# Shaping an antibody against an AIG2-like protein

A tyrosine on a strand, flanked by loops rich in acidic side chains, marks this site on a bacterial gamma-glutamylcyclotransferase AIG2-like domain-containing protein. The binder is an antibody Fv. All structures and effects described here come from computation, and none is confirmed by experiment.

Target sequence: MRPELLFVYGTLRRGAGSRMHGLIARSGTFVGMATFQGLLYRIGTYPGAVASANPRHTVLGEIYRLRAPDFVFRRLDRYEGCGPGFGQDPEYARKRCPLTLASGEAVQAWIYLYIHHTEDLPLIPSGDFLHRSAR

Starting Fv: VH: EVQLVESGGGLVQPGRSLTLSCGASGFTFSKYGMHWVRQAPGKGLEWVSGINYDGSYAGYADSVKGRFIISRDNAKNSLYLHMRSLTAEDTALYYCAKAKRLYTPRYGHFEYWGQGTLVTVSS VL: QSVLTQPPSVSAAPGQKVAISCSGSTSDDGRRDVSWYQQFPGTAPKLLLYDNSKRPSGIPDRFSGSKSGTSATLGITGLQTGDEAVYFCSTYDRILRIGLFGGGTKLTVL

Computed backbone of the complex, before any changes:
């Protein structure tokens, strides 16, 4: 078994309403809250994050250590609309990126980044999908 | 102002082919997913097909898969539906619909609709 | 198989309110974005609500939407005879990559 870290910032977060969070919670351990250097956009009722070179741009999320990463990622990739079965029109790409824990410590974790154009999508200014004004 | 104008409908015999067109204006056509939705007489709406902004991906309802091909020409602001092996079950008013969201048809949300073009498949 | 179910008809008097339900499941249970369409006889459908509850420009606020679990609801208050139409719910199944429509609900204003 190979443990992997996963950062979730949208519907997969605890309390965000997706049943897929239960998969993450059963198959892993909560490590802590973290921030990703990026911008968070609203795509209907779910979000998408993109990377940003501006260190003031932050996306808040949760990091989980996965005990069965191949099993979990196979299901999450389908849920996020990416991976081998979505070849020509994926919605997200799963990438390993640096995150900042609440302690200030840097860690590497997998993140689902939005890969379509964002030019007319509403920004979520707080970077927190579960913030009251974001909803 | 957004306009979607369908054409190419008519009376055809079963087993024949027909191509529908939709001319678009009033928006940047190449930034939006486009759809065909049909409505049989006295019946509800049925999604037929959708295509993303650059034509690199298309989806189809099971009822038309393998018989219908959606395409677009962004230089001409035009959407097409090529229909083969038509049956009486394909008789409907065919609407062209513009997705509300930029780039991908995946969200549905048919923001603007044409008035439709009637296809009647009868022997 | 993904299916959206609506009541075939509802009715109420002018000035009253109605709720039209849309229930069902899709392959992507966690990400249902429901839209609603109004269709008058002989005309094309018109987008009434999107993202479960948001109104496009020009739609009055007496049209409202909500979603709870596998059910979405279109609410219409202050009913007018001009609201008499067929109302369709719709969603997109992100796993199957197909659009879906409910069977439609005919609203009669008596």
């Amino acid at each position: 078994m190979r443990p992997e870290l996963l950062f979730v910032y949208g519907t997969l977060r605890r309390g965000a309403g997706s049943r897929m969070h239960g998969l993450i919670a059963r198959s892993g351990t909560f490590v802590g809250m973290a921030t990703f250097q990026g911008l968070l956009y609203r795509i209907g009722t779910y979000p998408g994050a993109v990377a940003s070179a501006n260190p003031r741009h932050t996306v808040l999320g949760e990091i989980y250590r996965l005990r069965a990463p191949d099993f979990v990622f196979r299901r999450l990739d389908r849920y996020e609309g990416c991976g081998p079965g979505f070849g020509q029109d994926p919605e997200y790409a799963r990438k390993r990126c640096p995150l900042t824990l609440a302690s200030g410590e840097a860690v590497q974790a997998w993140i689902y980044l939005y890969i379509h154009h964002t030019e007319d999508l509403p920004l979520i200014p707080s970077g927190d999908f579960l913030h009251r004004s974001a909803r | 102002e957004v306009q979607l104008v369908e054409s190419g409908g008519g009376l055809v015999q079963p087993g024949r082919s027909l191509t529908l067109s939709c001319g678009a204006s009033g928006f940047t056509f190449s930034k939006y997913g486009m759809h065909w939705v049909r409505q049989a007489p006295g019946k509800g709406l049925e999604w037929v097909s959708g295509i993303n902004y650059d034509g690199s991906y298309a989806g189809y309802a099971d009822s038309v898969k393998g018989r219908f091909i959606i395409s677009r020409d962004n230089a001409k602001n035009s959407l097409y539906l090529h229909m083969r092996s038509l049956t009486a079950e394909d008789t409907a008013l065919y609407y062209c619909a513009k997705a509300k969201r930029l780039y991908t048809p995946r969200y549905g949300h048919f923001e603007y609709w044409g008035q439709g073009t009637l296809v009647t498949v009868s022997s | 198989q993904s299916v959206l179910t609506q009541p075939p008809s509802v009715s109420a008097a002018p000035g009253q309110k109605v709720a039209i339900s849309c229930s069902g499941s899709t392959s992507d249970d966690g990400r249902r974005d429901v839209s609603w369409y109004q269709q008058f006889p002989g005309t094309a459908p018109k987008l009434l609500l999107y993202d479960n509850s948001k109104r496009p420009s020009g739609i009055p606020d007496r049209f409202s939407g909500s979603k709870s679990g596998t059910s979405a609801t279109l609410g219409i208050t202050g009913l007018q005879t001009g609201d008499e139409a067929v109302y369709f719910c719709s969603t997109y199944d992100r796993i199957l990559r197909i659009g879906l429509f409910g069977g439609g609900t005919k609203l009669t204003v008596l």

Antibody residues carry VH or VL and are numbered sequentially along each chain; all others belong to the target. Each mutant is compared with the parent sequence, the best design so far.

## 1. What does VH R101I/VL R31S do?

Predicted affinity decreases sharply, and no reliable pose emerges. In the parent, VH Arg101 in CDR-H3 only grazes Ile43 and Gly44. VL Arg31 in CDR-L1 hydrogen-bonds to Thr11 and Tyr79, lies against Tyr46 and forms a salt bridge with Glu80. Serine lacks that reach and charge, making it the likelier culprit.

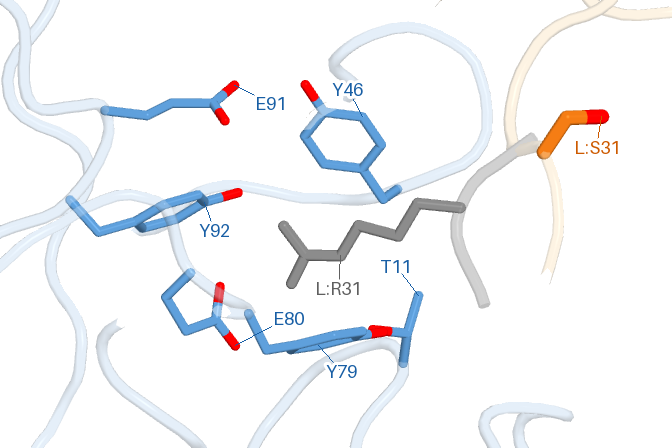
VL R31S, laid onto the parent's pose near Tyr46, Tyr79 and Glu80, with the old side chain gray, the new one orange and target residues blue. Throughout, dashed lines are the polar contacts of just the one model drawn; the text follows the consensus of the predictions, so the two can differ.

## 2. How does VH T104N/VL G30A fare?

Predicted affinity increases, and this mutant becomes the parent. VL Gly30 in CDR-L1 hardly reaches Ser18, whereas alanine rests on Thr11 and Gly17, so its methyl may fill a small gap. VH position 104 in CDR-H3 trades a faint contact with Asp89 for faint ones with Glu91 and His116. Either change could contribute.

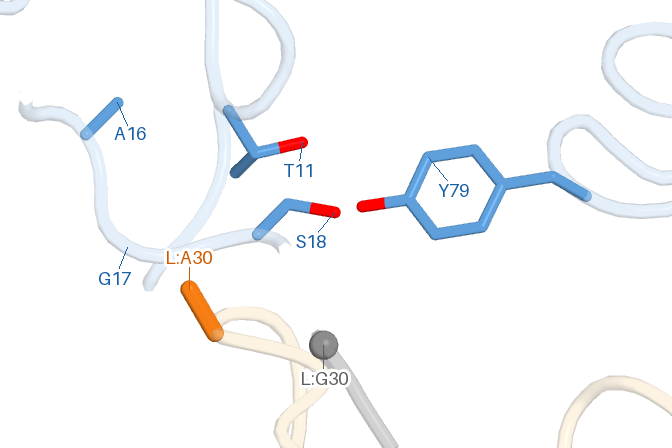
VL G30A beside Thr11, Gly17 and Ser18.

## 3. What follows from VH Y57A/VL D29N?

Predicted affinity decreases, leaving the pose uncertain. VH Tyr57 in CDR-H2 covers Gln88 and Asp89, which alanine is probably too small to do. VL Asp29 in CDR-L1 has no stable contact to lose, though an indirect effect remains possible.

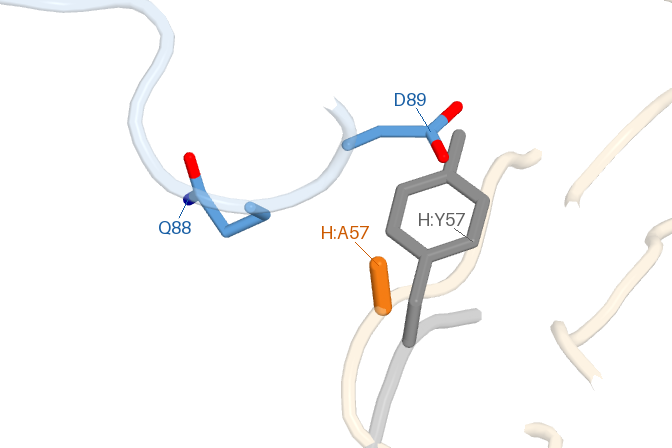
VH Y57A beside Gln88 and Asp89.

## 4. What about VH N104G/VL R94H?

The pair decreases predicted affinity. VL Arg94 in CDR-L3 lies against Tyr46, hydrogen-bonds to it and pairs with Glu91. Histidine, shorter and mostly neutral, merely brushes Tyr79, suggesting that length and charge matter here. Glycine also gives up the light contacts of VH Asn104.

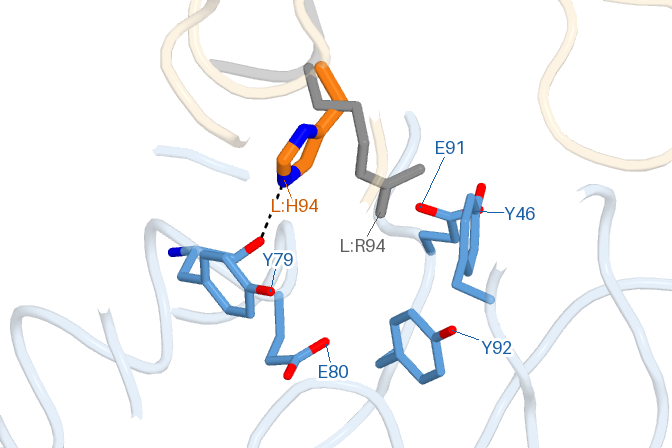
VL R94H near Tyr46, Tyr79 and Glu91.

## 5. What does VH Y57W/VL D33A bring?

Predicted affinity increases, and both changes are kept. Each actually loses contact: VH Trp57 only skims Gln88, and VL Ala33 in CDR-L1 surrenders the aspartate's hydrogen bonds to Thr45. However, VH Tyr107 in CDR-H3 now bonds to Thr45 and rests on Gly44. Removing the aspartate may make room for it and ease repulsion from an acidic site.

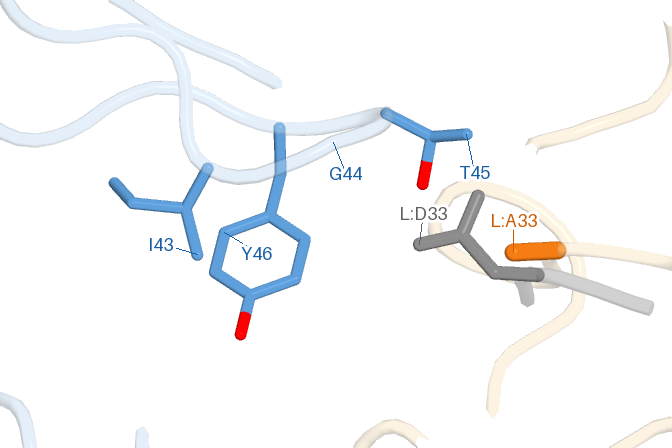
VL D33A beside Gly44, Thr45 and Tyr46.

## 6. How does VH N52D/VL R31G compare?

A large decrease in predicted affinity follows, with no dependable pose. VH Asn52 in CDR-H2 hydrogen-bonds to Asp89, which an aspartate would tend to repel. Glycine strips away the side chain of VL Arg31, which links Thr11, Tyr46, Tyr79 and Glu80. Both changes are plausible causes.

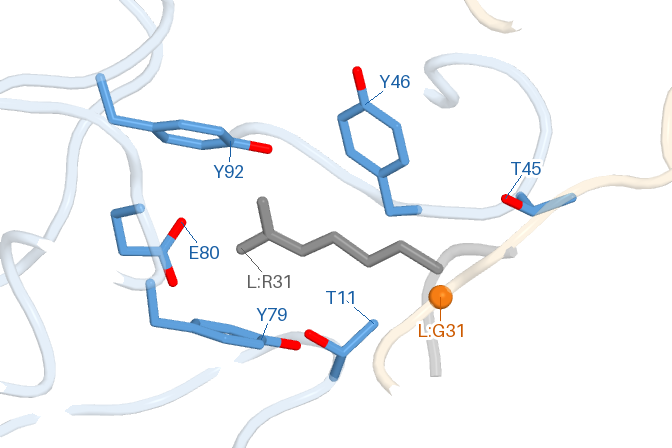
VL R31G, laid onto the parent's pose near Thr11, Tyr46, Tyr79 and Glu80.

## 7. What happens with VH Y103V/VL A30G?

Predicted affinity decreases steeply, and the model cannot place the antibody with confidence. VH Tyr103 in CDR-H3 rests on His117, and valine offers no comparable ring. Glycine removes the VL Ala30 methyl, which sits against Ser18 in this parent. The two losses may add up.

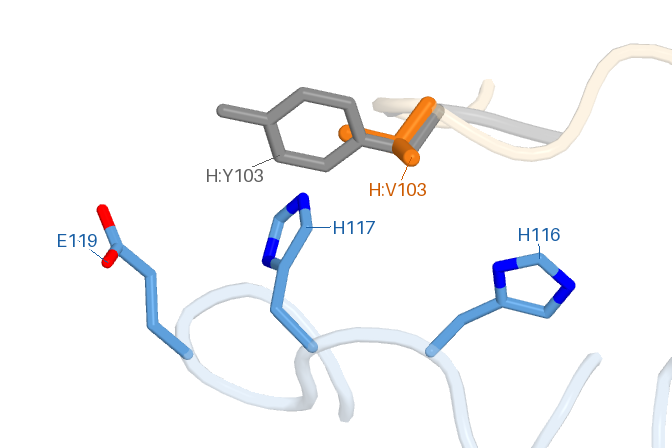
VH Y103V near His116, His117 and Glu119.

## 8. What does VL N52L/R94N do?

There is a marked decrease in predicted affinity, and no trustworthy pose. VL Asn52 in CDR-L2 scarcely meets Thr45, so suspicion falls on VL position 94. A short, neutral asparagine cannot replace the arginine's salt bridge to Glu91 and may not span Tyr46.

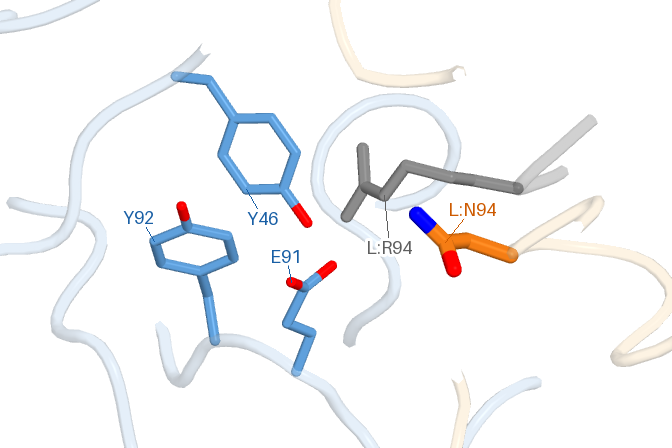
VL R94N near Tyr46 and Glu91.

## 9. How does VH N104S/VL A30G fare?

Predicted affinity decreases. VH Asn104 hydrogen-bonds to Glu91 in this parent, but the shorter serine holds no lasting contact. VL Gly30 leaves Ser18 and only grazes Thr11 and Tyr79. The bond from VH Asn52 to Asp89 also disappears, and new contacts at Arg19 and the Asp89 backbone apparently fail to compensate.

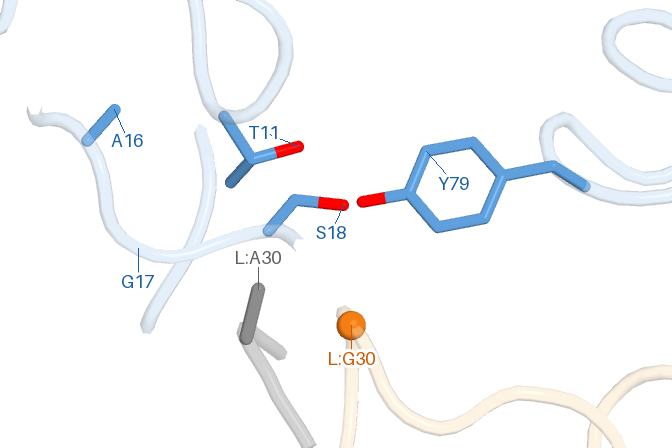
VL A30G near Thr11, Ser18 and Tyr79.

## 10. What follows from VH Y53W/Y103F?

This mutant decreases predicted affinity. VH Tyr53 in CDR-H2 hydrogen-bonds to His117, while tryptophan makes only glancing contact. VH Phe103 still covers His117 and adds Glu119. Elsewhere, VH Tyr107 gains a bond to Tyr46 but loses Gly44 and the Thr45 backbone. With such mixed shifts, the cause is unclear.

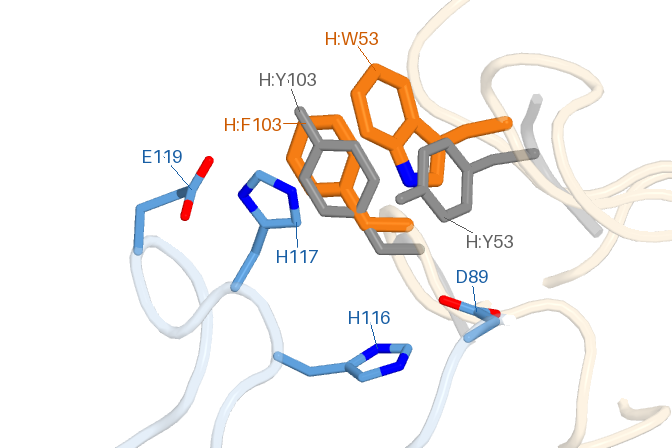
VH Y53W/Y103F near Asp89, His117 and Glu119.

## 11. What about VH K31H/VL R94F?

Predicted affinity decreases greatly, and the pose is unresolved. Two salt bridges are at stake: VH Lys31 in CDR-H1 with Glu119, and VL Arg94 with Glu91. Phenylalanine could in principle stack on Tyr46, but neither replacement offers these acids a full positive charge.

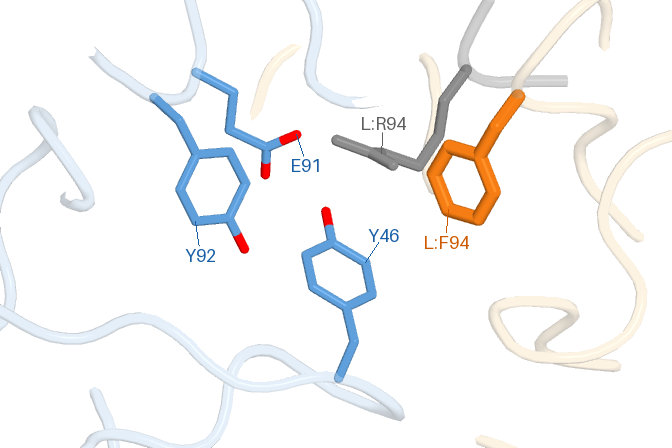
VL R94F near Tyr46 and Glu91.

## 12. What does VL D28I/R94I bring?

It brings a large decrease in predicted affinity and no convincing pose. VL Asp28 in CDR-L1 has just a slight contact with Tyr79. Isoleucine at VL position 94 is hydrophobic and cannot pair with Glu91. Every uncharged replacement there so far accompanies a decrease, though always alongside another change.

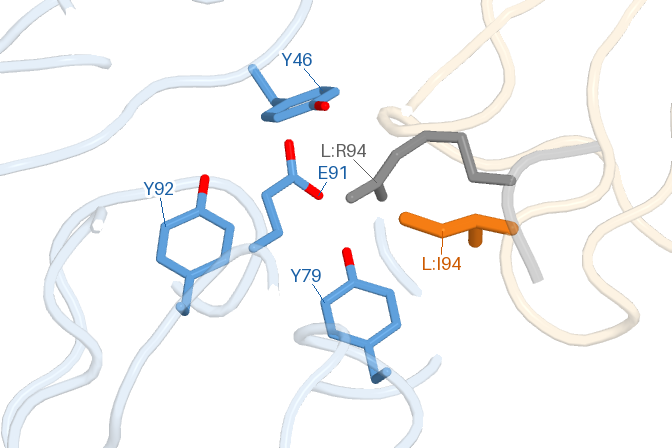
VL R94I near Tyr46, Tyr79 and Glu91.

## 13. How does VH Y53I/VL R32L compare?

Predicted affinity increases, giving a new parent. VH Ile53 forfeits the hydrogen bond to His117, so that bond seems dispensable. VL position 32 in CDR-L1 only brushes Thr45, whether arginine or leucine. The benefit may be indirect: VL Asp28 gains hydrogen bonds to Ser18 and Tyr79, and VH Arg101 settles against Ile43.

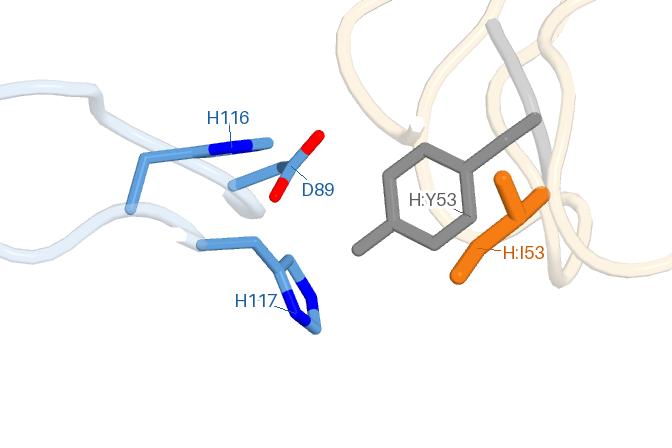
VH Y53I near Asp89, His116 and His117.

## 14. What happens with VH Y107H/VL R94K?

Predicted affinity increases, and the pair is carried forward. VL Lys94 keeps the Glu91 salt bridge and the packing on Tyr46, consistent with a need for a long, positive side chain. It loses arginine's hydrogen bond to Tyr46, but VH His107 supplies one, shifting from Gly44 and Thr45 toward Ile43. VH Trp57 also gains a bond to Asp89, and VH Asn104 one to Tyr114.

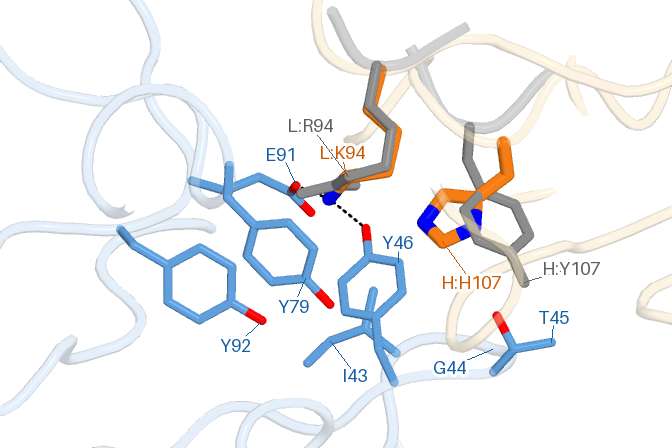
VH Y107H/VL R94K around Ile43, Tyr46 and Glu91.

## 15. What does VH Y103S/R106V do?

Predicted affinity decreases. VH Tyr103 covers His117 and Glu119 and hydrogen-bonds to the latter; serine manages only a backbone bond to His116. VH Arg106, also in CDR-H3, bonds to the Asp89 backbone and lies against Glu91, whereas valine just grazes Tyr46 and Glu91. Both replacements seem too short to preserve these contacts.

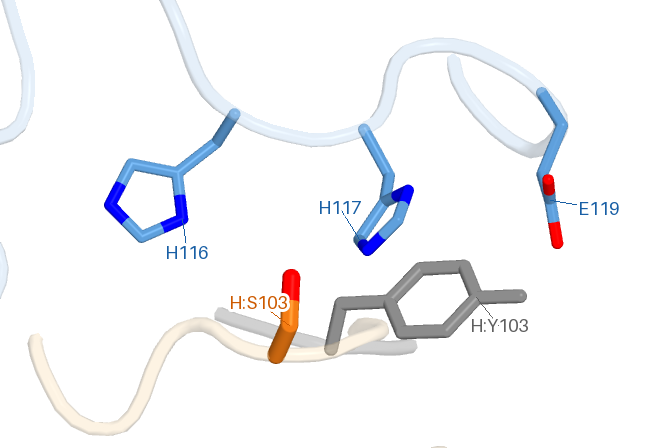
VH Y103S near His116, His117 and Glu119.

## The resulting design

Mutant 14 is the best overall, with a confidently modelled interface and a large increase in predicted affinity over the start. It carries VH Y53I/Y57W/T104N/Y107H and VL G30A/R32L/D33A/R94K.

Final Fv: VH: EVQLVESGGGLVQPGRSLTLSCGASGFTFSKYGMHWVRQAPGKGLEWVSGINIDGSWAGYADSVKGRFIISRDNAKNSLYLHMRSLTAEDTALYYCAKAKRLYNPRHGHFEYWGQGTLVTVSS VL: QSVLTQPPSVSAAPGQKVAISCSGSTSDDARLAVSWYQQFPGTAPKLLLYDNSKRPSGIPDRFSGSKSGTSATLGITGLQTGDEAVYFCSTYDKILRIGLFGGGTKLTVL

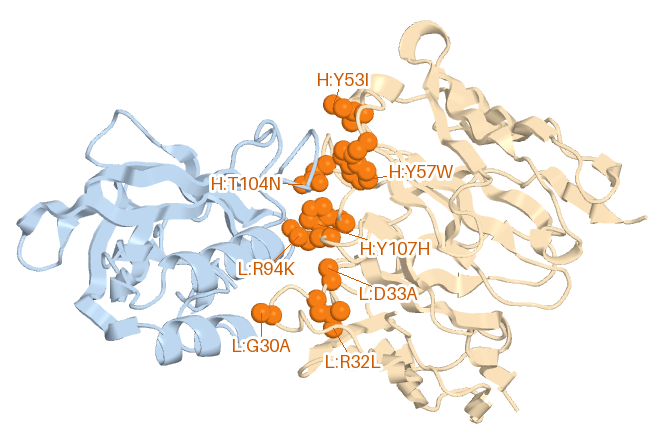
The final complex, with the target pale blue, the antibody pale orange and side chains that differ from the start as orange spheres.

## What this target wants

Because changes come in pairs, individual preferences remain inferences. The predictions favor long, positive side chains that lie against Tyr46 and reach an acid: arginine at VL 31 for Glu80, and lysine or arginine at VL 94 for Glu91. VH His107 completes this center by packing and hydrogen-bonding with Tyr46.

Around it, they favor tyrosine at VH 103 over His117 and Glu119, and asparagine at VH 104 for Glu91 and Tyr114. The Asp89 loop suits hydrogen-bond donors: VH Asn52, VH Arg106 and a large aromatic such as VH Trp57. Alanine at VL 30 fits against Thr11, Gly17 and Ser18.

The predictions argue against neutralizing VL 31 or VL 94, shrinking VH 57 or VH 103, using glycine at VL 30, or placing an acid opposite Asp89.